Student: A tryptophan sits on one of the strands that this nanobody faces. The target is an Imm53 family immunity protein from Pectobacterium, possibly just one domain of it.

Target: MNNEILLYLQSWYLSKCNGEWEHHHGIDISTIDNPGWKVVLTGENGRRSIEMNNDLDESDWVVIKANDGEFKAYGDPEKLNFIFEKLKEWLD

Starting nanobody: QVQLVESGGGLVQAGGSLRLACIASGRLASILGMAWFRQAPGKEREFVAAIDSTGSITYYGESVKGRFTISRDNAKNTVYLQMNRLKPEDTAVYFCAASLDRASLLPYESVYIFWGQGTQVTVSS

Backbone model:
């Protein structure tokens, strides 16, 4: 596990919390039955776009769609760390 | 790459029927949950129907319940929308949409990450 990324996301979340934002926005990380991972972050603005659609086969795939305010990623069971690296790049 | 292509739109008289088809392609096509949305001129995109990856569970918007039927043929990676007793208010561009979170087919655009170009349905009075 990469502790640097976890601490980065923790600090980011703390920086966003203001008593109102966290009632509407945040990060959701869940398993999905494809099988795989789903990572969604909302409540940003002015971020760069990321579009990635790597579907080598049903066991090696990742889809990332991020715009200025929202990051959505889906990946096979082995893609969680990869998705987090891309999320950190998007939040830089 | 996942691509969704709609067909079957056209002009039909009120009371008539149309059947839309959406063909999914790409290596992930077989694992998609699928939905139809529609957008009338000047309006927000509206949820119409969704179907899970097995075809066993379906959901419908209130305005189409009882008139529209969603189904799928997984051998062809194709989802159908049978539209009966059409009304002028059904006039819209109909979009096929898909999600990789196929167990959570909620009636919101944000759930669906792949979209087709849409097919026009026009219902004349």
């Amino acid at each position: 596990m990469n502790n640097e990324i976890l601490l980065y996301l923790q600090s980011w979340y703390l920086s966003k919390c203001n008593g109102e934002w966290e009632h509407h926005h945040g990060i959701d990380i869940s398993t999905i039955d494809n099988p795989g991972w789903k990572v969604v972050l909302t409540g940003e603005n002015g971020r760069r776009s990321i579009e990635m659609n790597n579907d080598l086969d049903e066991s090696d795939w990742v889809v990332i769609k991020a715009n200025d305010g929202e990051f959505k990623a889906y990946g096979d069971p082995e893609k969680l760390n990869f998705i987090f690296e891309k999320l950190k790049e998007w939040l830089d | 790459q996942v691509q969704l292509v709609e067909s079957g739109g056209g002009l039909v008289q009120a009371g008539g029927s149309l059947r839309l088809a959406c063909i999914a392609s790409g290596r992930l096509a077989s694992i998609l949950g699928m939905a139809w949305f529609r957008q009338a001129p000047g309006k927000e995109r509206e949820f119409v129907a969704a179907i899970d990856s097995t075809g066993s569970i379906t959901y419908y918007g209130e305005s189409v319940k009882g008139r529209f039927t969603i189904s799928r043929d997984n051998a062809k990676n194709t989802v159908y929308l049978q539209m009966n007793r059409l009304k002028p208010e059904d006039t819209a561009v109909y979009f096929c949409a898909a999600s990789l979170d196929r167990a959570s087919l909620l009636p919101y655009e944000s759930v669906y990450i792949f979209w087709g170009q849409g097919t026009q349905v026009t219902v004349s009075s």

Tutor: That is the target's Trp61, with numbering sequential along each chain, nanobody included. Every structure here is a model, and whether a change strengthens, weakens or preserves binding is computed rather than measured. Each mutant is compared with the best design so far, the reference.

Student: What does I31R do? The binder's Ile31, in CDR1, rests against the target's Asn34.

Tutor: Predicted binding is improved, so this becomes the reference. Arg31 still touches Asn34, hydrogen bonds to the backbones of the target's Asn34 and Glu58, and forms a salt bridge with Glu58. A long, positive side chain probably suits these polar loops, even though the binder's Ser30 loses its bond to Glu58.

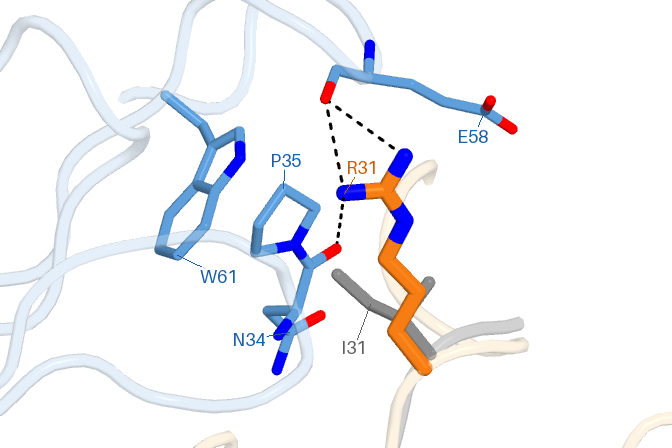
I31R near the target's Asn34 and Glu58, with the old side chain gray, the new one orange and target residues blue. Here and below, any dashes link polar atoms that lie close in one sampled model; the text follows the consensus of the predictions, so the two can differ.

Student: And R27L, R31K and L100S together? The binder's Arg27 contacts the target's Asp55 and Leu56, Arg31 holds Asn34 and Glu58, and Leu100 in CDR3 lies on Val63 and Tyr74.

Tutor: Predicted binding is greatly reduced, and no reliable complex emerges. Losing both arginines' hydrogen bonding patterns and a hydrophobic contact could explain it, but the effects cannot be separated.

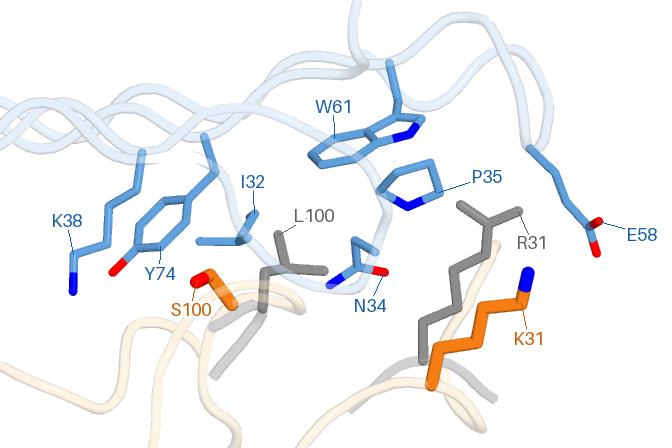
L100S and R31K, laid onto the reference pose near the target's Asn34, Glu58 and Tyr74.

Student: What about L28A? The binder's Leu28 packs against the target's Asp55 and Trp61.

Tutor: This change alone leaves predicted binding sharply reduced, with the nanobody's position uncertain. Alanine is probably too short to cover the tryptophan ring.

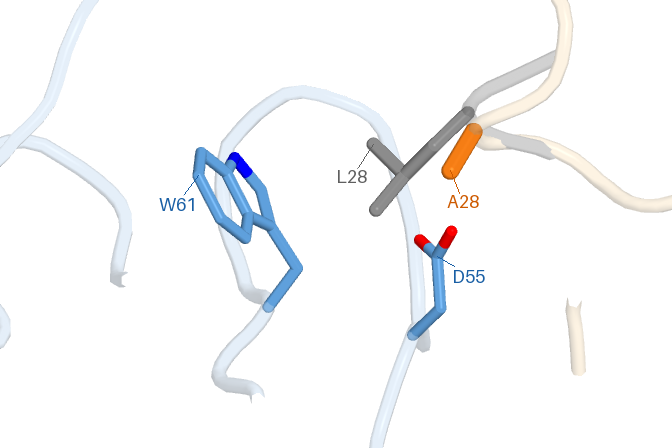
L28A beside the target's Asp55 and Trp61.

Student: In CDR3, the binder's Ser110 hydrogen bonds through its backbone to the target's Lys72. How does S110E fare?

Tutor: Predicted binding is essentially unchanged, and the reference stays. Glu110 keeps that bond and gains no salt bridge. A backbone contact presumably depends little on this side chain swap.

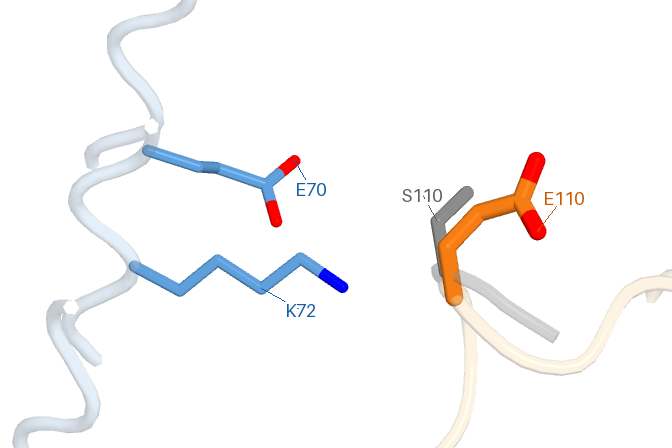
S110E near the target's Glu70 and Lys72.

Student: What if the leucine against the target's Asp55 and Trp61 becomes arginine, L28R?

Tutor: Predicted binding is reduced. Arg28 keeps both contacts and adds salt bridges to the target's Asp55 and Glu58, but the binder's Gln1 and Arg31 lose hydrogen bonds to Asp55 and the Glu58 backbone, respectively. The new charge pairs seemingly fail to repay disturbing the neighbors.

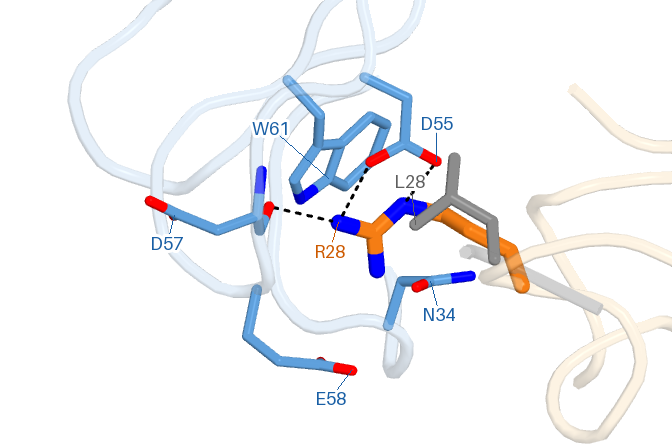
L28R among the target's Asp55, Asp57, Glu58 and Trp61.

Student: Now R27N. The binder's Arg27 touches the target's Asp55 and Leu56 and hydrogen bonds to their backbones.

Tutor: With asparagine, predicted binding is improved, and the change is carried forward. Asn27 keeps those bonds, packs against the target's Asp55 and Asp57, and bonds to Asp55 through its own backbone too. A compact amide may fit this strand more closely, despite giving up a positive charge near acidic residues.

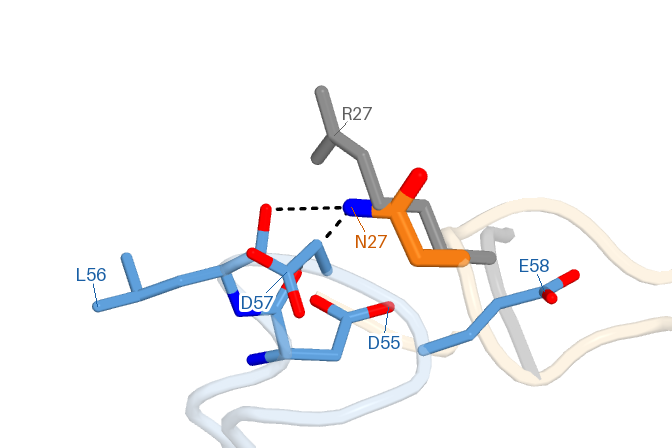
R27N along the target's Asp55, Leu56 and Asp57.

Student: How about N27S, R102S and I113Y? The binder's Asn27 bonds to the target's Asp55 and Leu56, Arg102 pairs with Asp33, and Ile113 in CDR3 sits among Val63, Lys65, Lys72 and Tyr74.

Tutor: Predicted binding is greatly reduced, without a dependable pose. Serine cannot keep the salt bridge, and tyrosine may crowd the isoleucine's site, though any of the changes could be responsible.

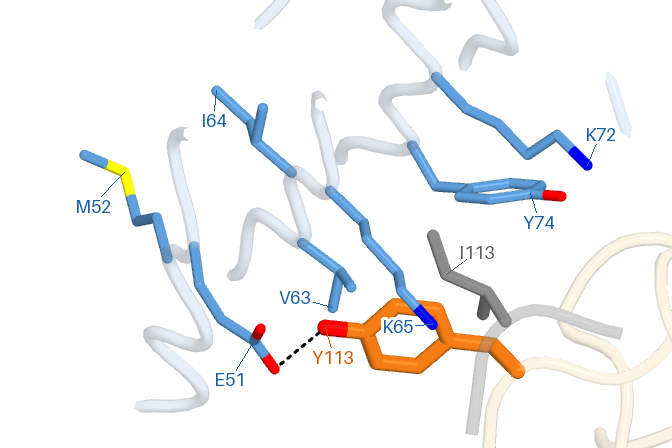
I113Y among the target's Val63, Lys65, Lys72 and Tyr74.

Student: Consider N27Y, L28F, S99G and R102S. The binder's Asn27 and Leu28 meet the target's Asp55, with Leu28 also on Trp61. Ser99 grazes Tyr74, and Arg102 pairs with Asp33.

Tutor: The model cannot settle on a complex, and predicted binding is much reduced. Adjacent aromatic rings might overfill the CDR1 contact, but the CDR3 changes cloud that reading.

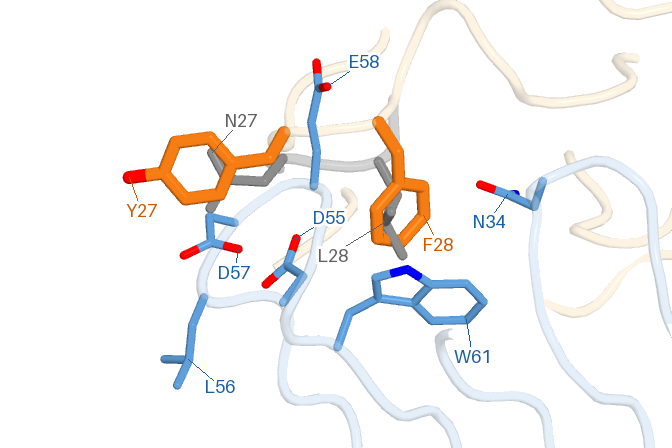
N27Y and L28F near the target's Asp55, Leu56 and Trp61.

Student: What of R31I, L100G, S110F and F114W? The binder's Arg31 holds the target's Asn34 and Glu58, Leu100 covers Trp61, Val63 and Tyr74, Ser110 bonds to Lys72, and Phe114 touches Val63.

Tutor: Predicted binding is heavily reduced, and the pose is uncertain. Undoing the earlier arginine gain probably contributes, while glycine at 100 may leave a gap. The added rings cannot be judged separately.

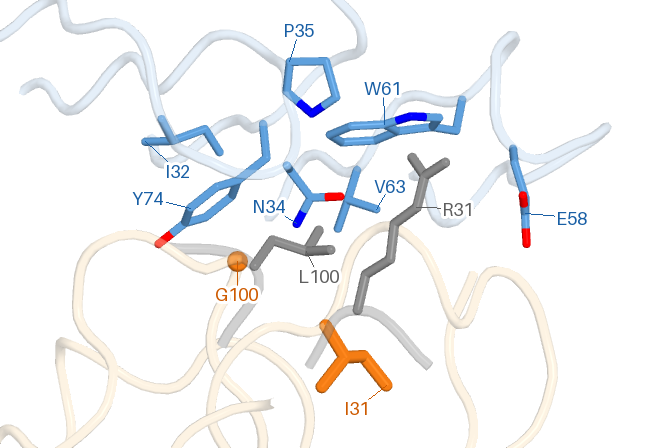
L100G and R31I, laid onto the reference pose near the target's Asn34, Trp61 and Tyr74.

Student: I113L only moves a branch. The binder's Ile113 touches the target's Val63, Lys65, Lys72 and Tyr74. Does that matter?

Tutor: Here predicted binding is reduced. Leu113 packs only against Tyr74, though its backbone bonds to Lys65, and the binder's Val2 loses a hydrogen bond to the target's Asn53. Leucine seems to seat less fully in this version of the loop.

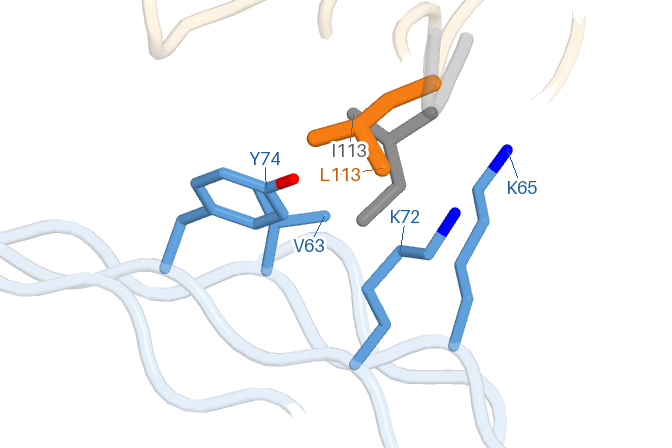
I113L beside the target's Val63, Lys65, Lys72 and Tyr74.

Student: Take L28G, D101S, S110R and V111I. The binder's Leu28 lies on the target's Asp55 and Trp61, and Asp101 touches Ile32 and pairs with Lys38. Ser110 bonds to Lys72, while Val111 brushes Lys72 and Tyr74.

Tutor: Predicted binding is greatly reduced, with no trustworthy pose. Given the alanine result, glycine at 28 might be enough, and losing the salt bridge could add to it.

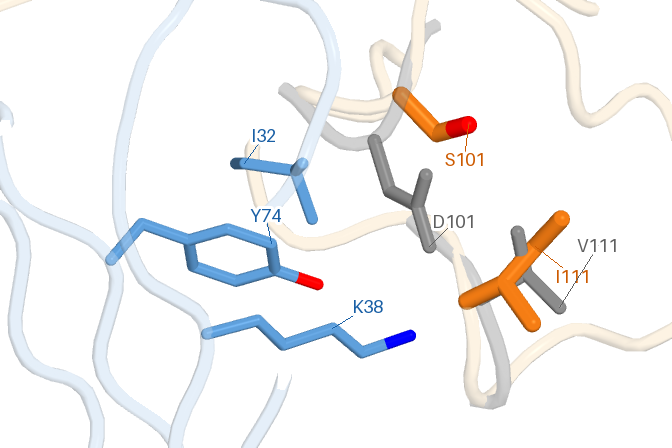
D101S and V111I, laid onto the reference pose near the target's Ile32, Lys38 and Tyr74.

Student: And N27K, A103P, S110E and F114I? The binder's Asn27 bonds to the target's Asp55 and Leu56, Ala103 has no steady contact, Ser110 bonds to Lys72, and Phe114 touches Val63.

Tutor: Predicted binding is improved, and the whole set enters the reference. Lys27 loses the bonds to the target's backbone, Pro103 skims Asp33, and Glu110 and Ile114 keep their predecessors' contacts. The binder's Asp101 leaves the target's Ile32 and hydrogen bonds to Tyr74, while Arg102 trades its bonds with Asp33 for one to the Thr31 backbone. CDR3 may have settled differently, perhaps stiffened by proline, but no single change can take the credit.

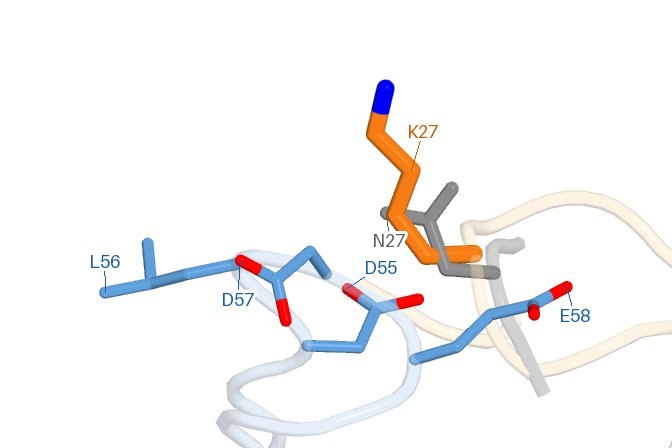
N27K near the target's Asp55, Leu56 and Asp57.

Student: What happens with K27N, S104D and I113L? The binder's Lys27 touches the target's Asp55 and Asp57, Ser104 has no lasting contact, and Ile113 meets Val63, Lys65, Lys72 and Tyr74.

Tutor: This mutant becomes the reference, since predicted binding is improved. Asn27 restores the bonds to the backbones of the target's Asp55 and Leu56, which plausibly helps. Asp104 makes no steady contact. Leu113 now keeps all the isoleucine's contacts, so its fit may depend on the surrounding loop, though this does not show that leucine itself helps.

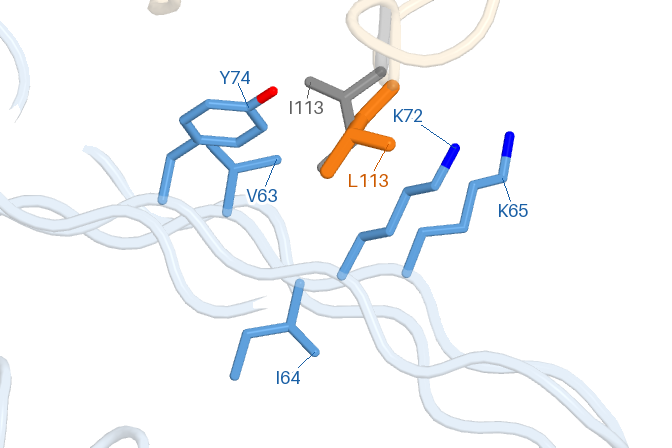
I113L among the target's Val63, Lys65, Lys72 and Tyr74.

Student: How do G26N, E110Y and L113V fare? The binder's Gly26 grazes the target's Asp55, Glu110 bonds to Lys72, and Leu113 lies among Val63, Lys65, Lys72 and Tyr74.

Tutor: Predicted binding is sharply reduced, and no clear pose results. Valine may reach too little of that patch, or CDR1 may need glycine's flexibility. The cause is unresolved.

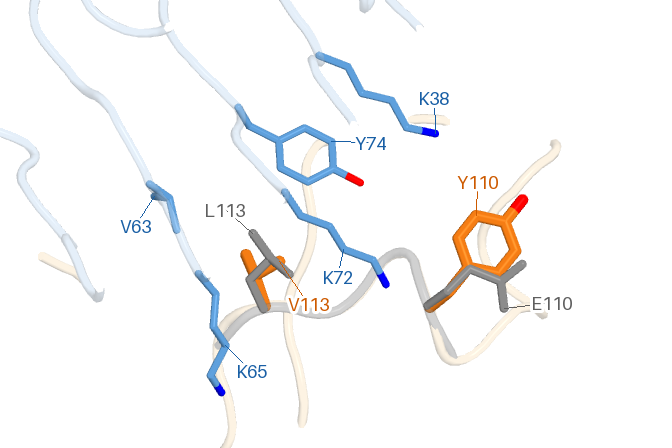
L113V and E110Y, laid onto the reference pose near the target's Val63, Lys72 and Tyr74.

Student: N27R restores the starting residue, where the binder's Asn27 bonds to the backbones of the target's Asp55 and Leu56. What follows?

Tutor: Predicted binding is greatly reduced. Arg27 keeps most contacts but loses the bond to Asp55's backbone, and the binder's Leu28 loses its own backbone bond to Asp55. This fits a preference for the compact amide, although such small losses hardly explain the size of the drop.

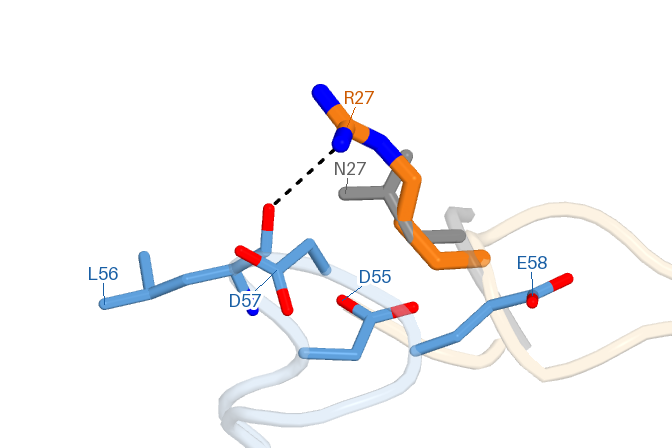
N27R along the target's Asp55, Leu56 and Asp57.

Student: And R31P, replacing the binder's arginine that holds the target's Asn34 and Glu58?

Tutor: The result is much reduced predicted binding and no reliable pose. Proline offers neither charge nor hydrogen bond donors, and it may also distort CDR1.

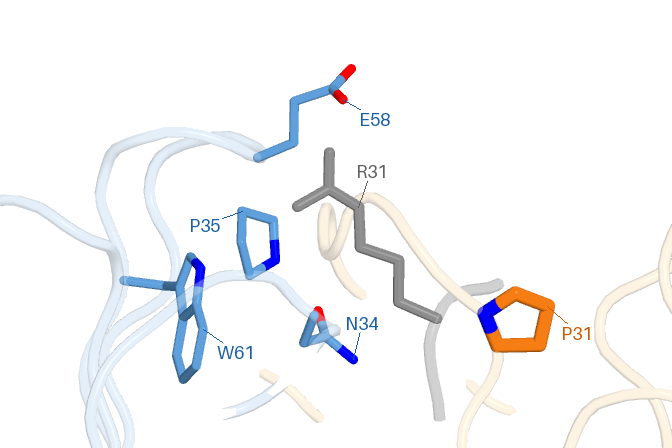
R31P near the target's Asn34, Pro35 and Glu58.

Student: What about L28W? The binder's Leu28 packs against the target's Asp55 and Trp61, and its backbone bonds to Asp55.

Tutor: Predicted binding is greatly reduced. Trp28 keeps the packing and also reaches the target's Val63, but the backbone bond disappears, as does the bond from the binder's Arg31 to the Glu58 backbone. The bulky ring probably nudges CDR1 out of place.

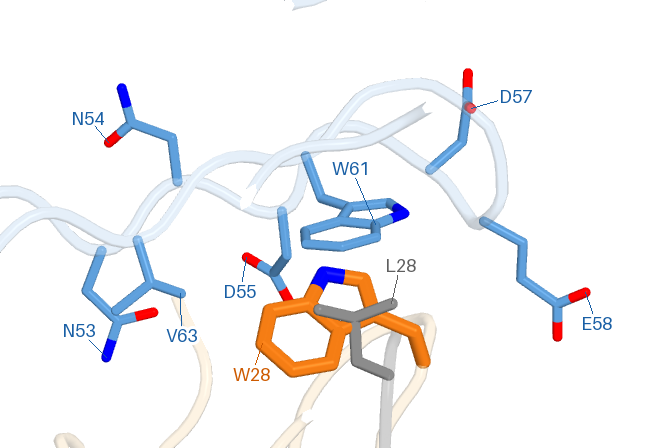
L28W beside the target's Asp55, Trp61 and Val63.

Student: Now N27Y, L28Y, P103Y and E110R. The binder's Asn27 and Leu28 bond to the target's Asp55, with Leu28 also on Trp61. Pro103 skims Asp33, and Glu110 bonds to Lys72.

Tutor: No convincing complex forms, and predicted binding is heavily reduced. Crowding in CDR1 would match the tryptophan result, and arginine near the target's Lys72 might be repelled, but neither effect is isolated.

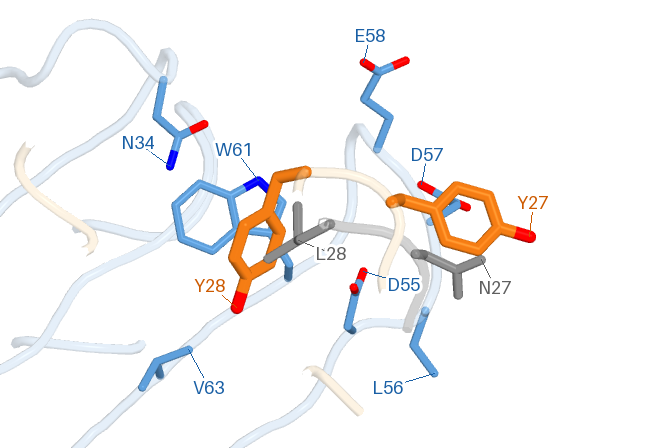
N27Y and L28Y near the target's Asp55, Leu56 and Trp61.

Student: And L28D, L100D, D101E and L113S? The binder's Leu28 and Leu100 touch the target's Trp61, Leu100 and Leu113 touch Tyr74, and Asp101 bonds to Lys38 and Tyr74.

Tutor: Predicted binding is greatly reduced, with the pose in doubt. Replacing the leucines with polar residues probably strips the hydrophobic cover from those rings. The effect of glutamate's extra length cannot be separated out.

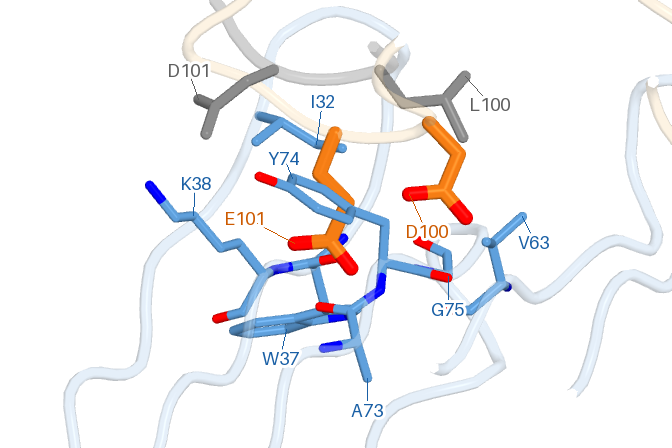
D101E and L100D, laid onto the reference pose near the target's Lys38, Val63 and Tyr74.

Student: Which design comes out best overall?

Tutor: The reference set by K27N, S104D and I113L. Relative to the start it carries R27N, I31R, A103P, S104D, S110E, I113L and F114I. Its predicted binding is greatly improved, and its interface is modelled with confidence.

Best design: QVQLVESGGGLVQAGGSLRLACIASGNLASRLGMAWFRQAPGKEREFVAAIDSTGSITYYGESVKGRFTISRDNAKNTVYLQMNRLKPEDTAVYFCAASLDRPDLLPYEEVYLIWGQGTQVTVSS

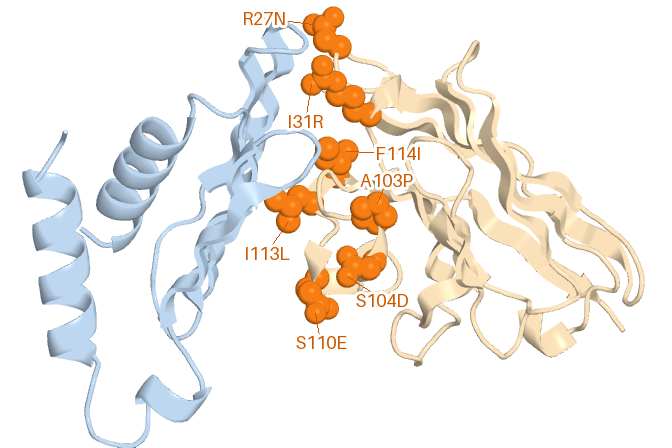
The whole final complex, with the target pale blue, the binder pale orange and side chains that differ from the start as orange spheres.

Student: So what does this target want from a binder?

Tutor: The clearest preferences are in CDR1. The predictions favor a compact amide at binder position 27 along the target's Asp55 and Leu56, leucine at 28 against Trp61, and arginine at 31 reaching Asn34 and Glu58.

In CDR3, the favored design has leucine at 100 on the target's Trp61 and Tyr74, aspartate at 101 bonding to Lys38 and Tyr74, and arginine at 102 beside Thr31 and Asp33, though none of these is changed alone. Position 113 suits isoleucine or leucine among Val63, Lys65, Lys72 and Tyr74, depending on the surrounding loop, and isoleucine at 114 covers Val63. Position 110 bonds through its backbone and accepts serine or glutamate.

The predictions argue against shrinking, enlarging or charging position 28, against proline at 31, and against arginine at 27. Extra salt bridges or packing appear to be a poor trade when they cost the backbone hydrogen bonds around the target's Asp55 and Glu58.